Side-chain replacements in a minibinder against a Streptomyces DUF2267 domain-containing protein

The target sequence, which may be one domain of the protein, is: MISHRHLVEEVASRARLGDEEAADAAVHLVLAALSSRLDPSHREHLRQAVPPHERGALDIGALRHGDAAGRGGEAPHGSADPLDELLADVARPVDATPEQALFLARTVVSRITAADTGLEADLRGALPDEFGPLFTESGPRSGRPDR

The starting binder, 94 residues long, is: SLRAVREEIRKIRELIKGFRGDPEVAAERTRKSIAIKMWTEKINMTKELIKGASGDELEMLLDELAGSLKMFRKALEKILERVEREDRERLGLN

Predicted starting complex, target first:
């Protein structure tokens, strides 16, 4: 398990956020968005891999899970990429581009999964294939088989 | 808990009340702060969930809100301290 201080320092440095409060907030936003897209079993694995300070973000995401998943017949009708939706949740508060949000999310995920290699495989299996780009730098190549 | 939330709000009010720098500069920097924007989003998400919560769920959300308010306060404190330092440096040159 990565420590809170190490996680925040790595995110601040790699994402060029300027200070620890911004990096800590970024970690919370990414984890909440990710948690809202996980079932309870995979969310619990993720919870065990994050420091206590960040675990509240997963609880926020869990409470939102039912609304995103439970809208029967109102799911995006083949128009929204679920990764794009996650990236919008991260980007919107700070007017970031989707590319900046993706880099931020990759940074958070890679630092957490580097300390728990079984977690990356579980997250890859739990999320739609469109989420492959989150895992590009943390393990085996995150390529689609063909374009 | 609710007591922790009220305490953090009180601390934020005292921080603002004690500020001795240029309020227009502080307001502009606060508005542009990435940390303030992100913690505000987290606070707003938590407040929305509180509207429908009770029991243990409500207690967890109030604790999360208090923690987010604390981080918001730390970010604000850094901004205000920097503005005050810059104002002192200008006055010291005069």
């Amino acid at each position: 398990m990565i420590s809170h201080r190490h996680l925040v320092e790595e995110v601040a440095s790699r994402a060029r956020l300027g200070d620890e409060e911004a990096a800590d907030a970024a970690v919370h936003l990414v984890l909440a968005a990710l948690s809202s897209r996980l079932d309870p079993s995979h969310r619990e694995h993720l919870r065990q891999a994050v420091p206590p300070h960040e675990r509240g973000a997963l609880d926020i995401g869990a409470l939102r899970h039912g609304d995103a998943a439970g809208r029967g017949g109102e799911a995006p009708h083949g128009s929204a990429d679920p990764l794009d939706e996650l990236l919008a949740d991260v980007a919107r508060p700070v007017d970031a581009t989707p590319e900046q949000a993706l880099f931020l999310a990759r940074t958070v995920v890679s630092r957490i999964t580097a300390a728990d290699t079984g977690l990356e495989a579980d997250l890859r299996g739990a999320l739609p294939d469109e989420f492959g780009p989150l895992f590009t730098e943390s393990g085996p190549r995150s390529g689609r088989p063909d374009r | 808990s609710l007591r922790a939330v009220r305490e953090e709000i009180r601390k934020i009010r005292e921080l603002i009340k004690g500020f001795r720098g240029d309020p227009e500069v502080a307001a502009e920097r606060t508005r542009k702060s990435i940390a303030i924007k992100m913690w505000t989003e987290k606070i707003n998400m938590t407040k929305e969930l509180i509207k429908g919560a009770s029991g243990d769920e409500l207690e967890m959300l109030l604790d999360e809100l208090a923690g987010s308010l604390k981080m918001f306060r730390k970010a604000l404190e850094k901004i205000l301290e920097r503005v005050e330092r810059e104002d002192r440096e200008r006055l010291g040159l005069n």

The site is mostly helical. Target A22, A25, A26 and L29 form a nonpolar patch with the loop residues P93 and V94, bordered by E21, D24, H28 and R92. Another target stretch presents G56, A57, I60, L63 and R64. The binder meets this surface with its third and fourth helices.

Every structure here is modelled, and every effect on binding comes from a calculation on the interface rather than from an experiment. Each variant is made from, and compared with, the best design so far, called the parent sequence. Replacements are always in the binder.

T46I+E57T is predicted to bind better than the start. Binder position 46, in helix 3, still touches target I60, and position 57, in helix 4, still touches target L63. Both side chains become less polar, which plausibly suits these aliphatic partners, though neither can be credited alone. Both enter the parent sequence.

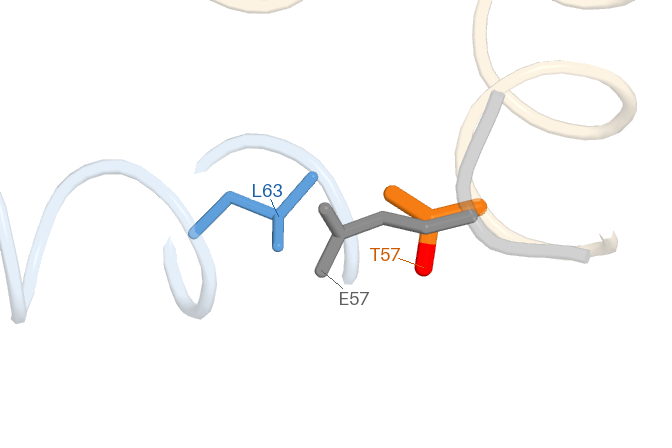
E57T beside target L63, with the old side chain gray, the new one orange and the target blue. Each close-up shows one of several predicted models, with close polar atoms joined by dashes; the text counts only contacts that most of the models share.

With K37V+K78R, predicted affinity is much lower. Valine keeps the contact of binder K37 with target V94. Arginine at 78 keeps the salt bridge to target E21 and adds one to D19, but no longer rests against E21, while binder E41 loses target L29. These modest shifts do not readily explain so large a drop.

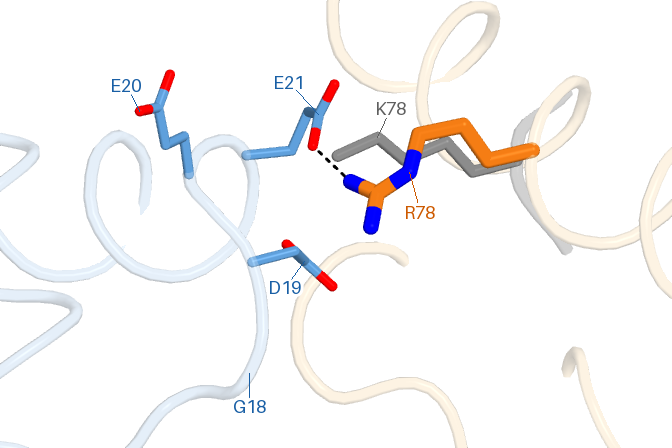
K78R with target G18, D19, E20 and E21.

E64R+K74I makes predicted binding far weaker. In the parent sequence, binder E64 lies against target G56 and I60, and binder K74 only grazes target E21. The variant cannot be placed reliably on the target, so there are no new contacts to interpret and no way to divide the blame.

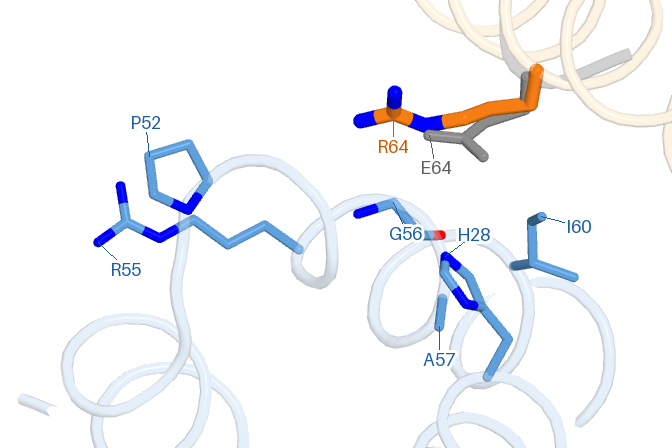
E64R with nearby target residues, including H28, R55, G56 and I60.

M38Q, alone, is predicted to bind much worse. The methionine reaches from helix 3 into the patch formed by target A25, A26, L29 and V94. Glutamine stays there but loses A26. It is similar in length, so the likely cost is burying a polar amide among side chains that cannot hydrogen-bond to it.

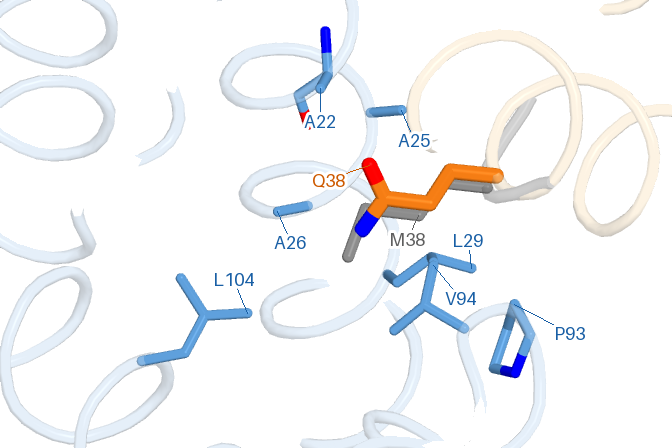
M38Q among target A25, A26, L29, V94 and their neighbors.

For R31K+A75R, predicted affinity is lower. Binder position 31, in helix 2, has no consistent contact with the target either way. Arginine at 75 keeps the alanine's contact with target E21 and forms salt bridges to D19 and E21, but binder L49 loses target I60 and binder M71 loses target D24. The new charge pairs may be worth less than the lost packing.

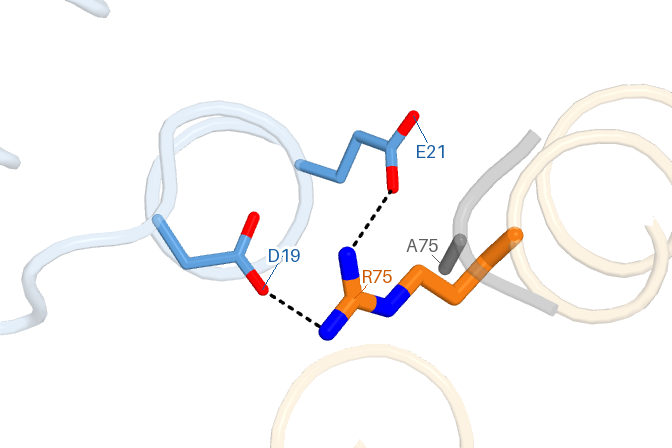
A75R near target D19 and E21.

W39I+A75R gives much weaker predicted binding. Binder W39 lies across target D24, A25 and H28 and hydrogen-bonds to the backbone of E21. Isoleucine, smaller and without a side-chain donor, touches only E21. Arginine at 75 again pairs with target D19. Losing the indole probably explains why this drop exceeds the previous one, although W39I is not tested alone.

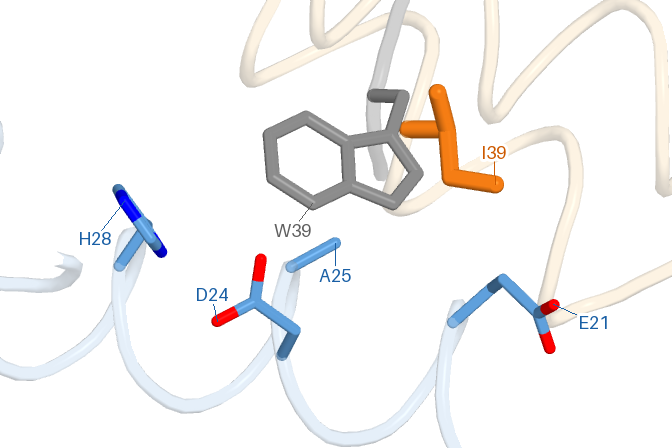
W39I with target E21, D24, A25 and H28.

I34L+E64H is predicted to bind far worse. Leucine at 34 keeps target A22 and adds V94, while histidine at 64 touches target G56 and I60 as the glutamate does. Elsewhere, binder K37, K42 and L49 lose their packing against target V94, H28 and I60, respectively. This suggests that the pair disturbs how helix 3 sits.

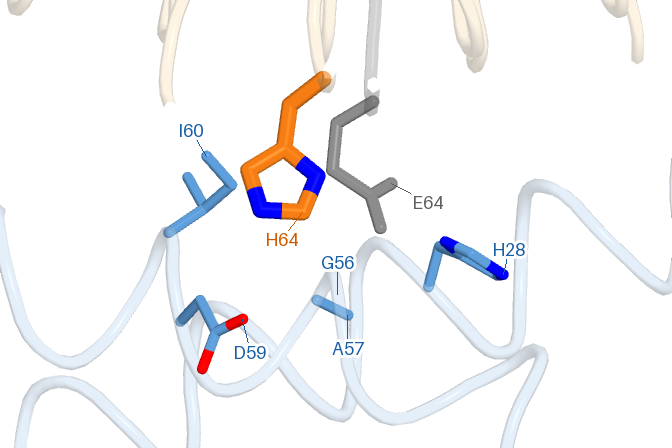
E64H with target H28, G56, A57, D59 and I60.

The single replacement E41L leaves predicted affinity much lower. Leucine touches target L29 and P93, just as the glutamate does, and binder K37 loses target V94. Packing alone explains little here. In the starting model, binder E41 forms a salt bridge with target R92, so a negative charge at this edge of the patch may matter.

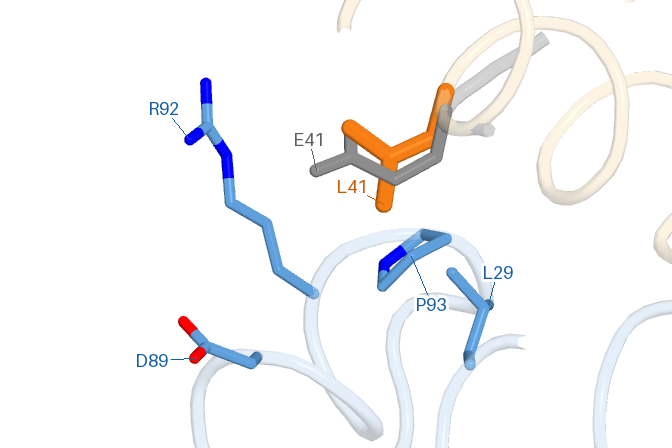
E41L with target L29, D89, R92 and P93.

Predicted binding of E41W+M45F is far weaker. The rings keep the old partners, target L29 and P93 for position 41 and target I60 and R64 for position 45. However, binder K37, K42 and L49 lose packing against target V94, H28 and R64, respectively. Added bulk may displace these neighbors, and the glutamate's charge is again missing.

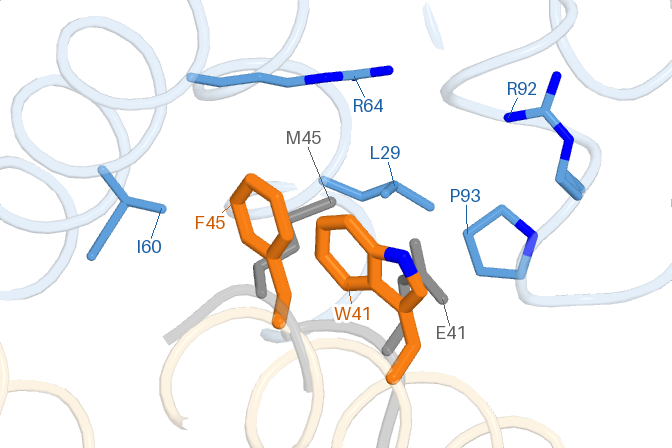
E41W+M45F with target L29, I60, R64, R92 and P93.

M38L+K42V has higher predicted affinity. Leucine retains the methionine's contacts with target A25, A26, L29 and V94 and also reaches A22. Valine at 42 gives up the lysine's hydrogen bond and packing with target H28 and touches L29 instead. Better nonpolar coverage of the patch is a reasonable explanation, but the contributions cannot be separated. Both replacements join the parent sequence.

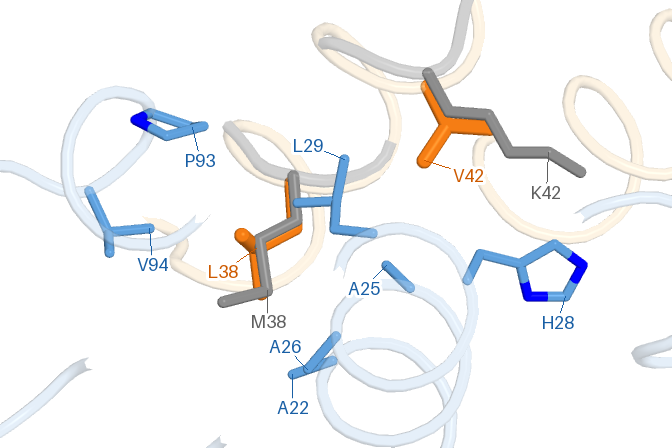
M38L+K42V with target residues including A22, A25, H28, L29 and V94.

L38K+A75H is predicted to bind much worse. It replaces the leucine in the target's nonpolar patch and the alanine beside target E21, and no dependable bound arrangement emerges. In light of M38Q, burying a charge at 38 is the likelier problem, though the histidine may contribute.

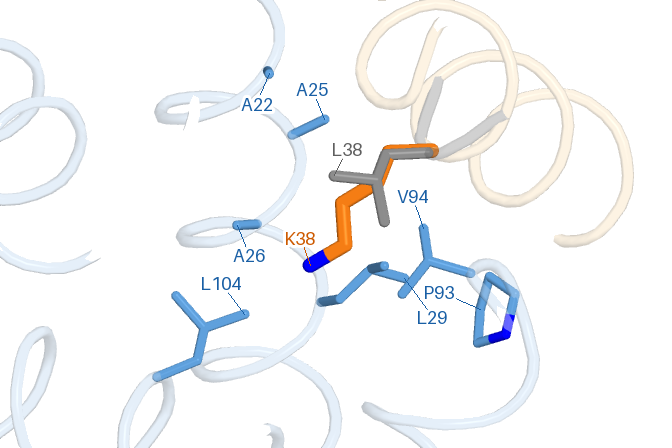
L38K, laid onto the pose of the parent sequence, among target A25, A26, L29 and V94.

With K37M, predicted affinity is essentially unchanged. Methionine leans on target V94 as the lysine does, suggesting that this contact uses the lysine's hydrocarbon stem more than its charge. The parent sequence keeps K37.

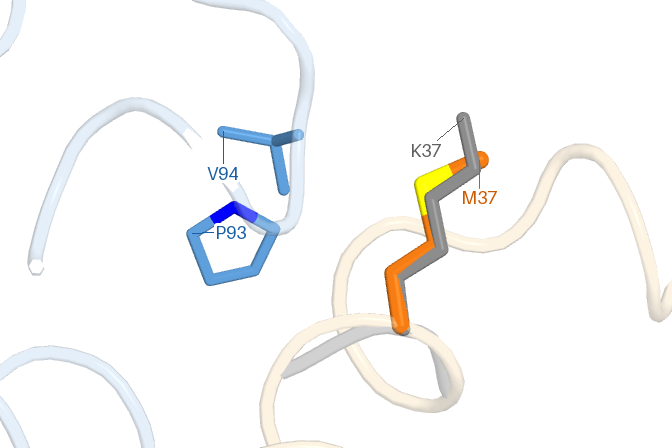
K37M beside target P93 and V94.

L38F results in weaker predicted binding. Phenylalanine keeps target A25, A26, L29 and V94, loses A22 and gains P93. Being nonpolar is apparently not enough at binder position 38: a broad, rigid ring may fit the patch less well than leucine.

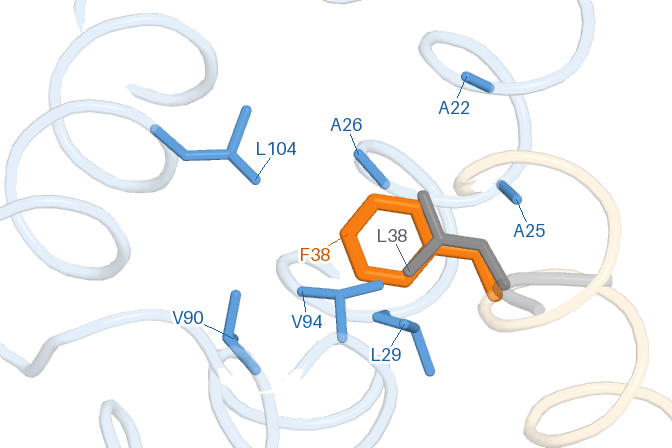
L38F among target residues including A22, A25, A26, L29 and V94.

For L38F+W39Y, predicted affinity is far lower. Phenylalanine makes the same contacts as in the previous variant. Tyrosine at 39 stays against target D24 and A25 and hydrogen-bonds to D24, but loses H28 and the bond to the E21 backbone. Since L38F alone costs less, the extra loss points to W39Y, with the smaller ring seemingly a poor substitute for indole.

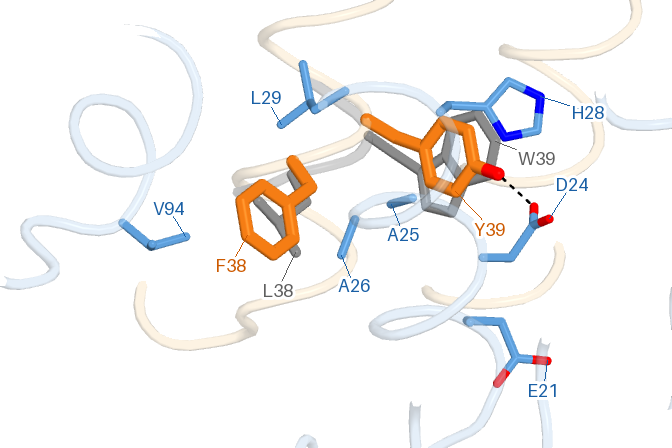
L38F+W39Y with target residues including E21, D24, A25, H28 and L29.

V42Y is predicted to bind better. Where valine touches only target L29, tyrosine lies against H28, L29, A57 and I60 and hydrogen-bonds to the backbone of A57. Binder E64 also regains target I60, while binder L38 loses target A22. The gain probably arises because the ring bridges the two helical stretches of the site while its hydroxyl finds a partner. The replacement is kept.

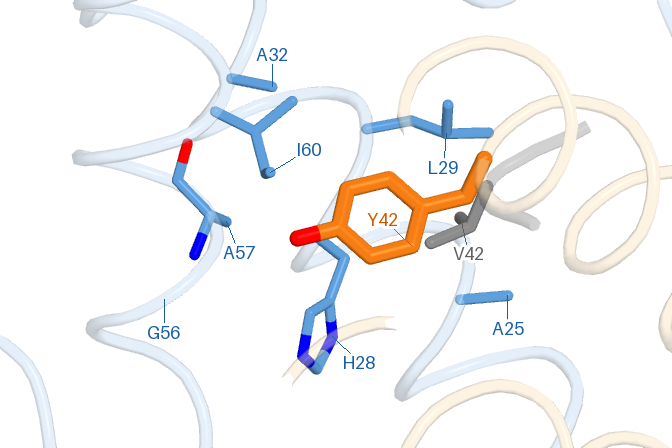
V42Y with target residues including H28, L29, A57 and I60.

The best design overall is T46I+E57T+M38L+K42Y, with position 42 reached by way of valine. Its predicted binding is far stronger than that of the start, and its interface is modelled with confidence.

Its sequence is: SLRAVREEIRKIRELIKGFRGDPEVAAERTRKSIAIKLWTEYINMIKELIKGASGDTLEMLLDELAGSLKMFRKALEKILERVEREDRERLGLN

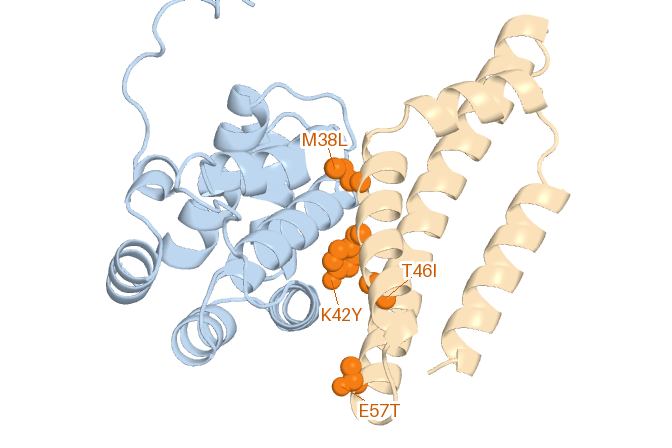
The final complex, with the target pale blue, the binder pale orange and side chains that differ from the start as orange spheres.

The predictions favor an interface centered on binder helix 3. Position 38 is best served by a medium-sized aliphatic side chain, such as leucine, in the patch around target A25, A26, L29 and V94. Position 39 favors tryptophan and position 42 tyrosine, each combining broad ring packing with a hydrogen bond to the target backbone. Position 41 favors glutamate, near target R92. Isoleucine at 46 and threonine at 57 are favored as a pair against target I60 and L63, while position 37 accepts lysine or methionine.

The predictions disfavor a polar residue or phenylalanine at 38, a smaller side chain at 39, and a hydrophobic one at 41. Variants that replace binder E64, or add arginine opposite target D19 and E21, are also predicted to bind worse, though each carries another replacement. At this site, extra salt bridges at the rim appear to be no substitute for a well-fitted center.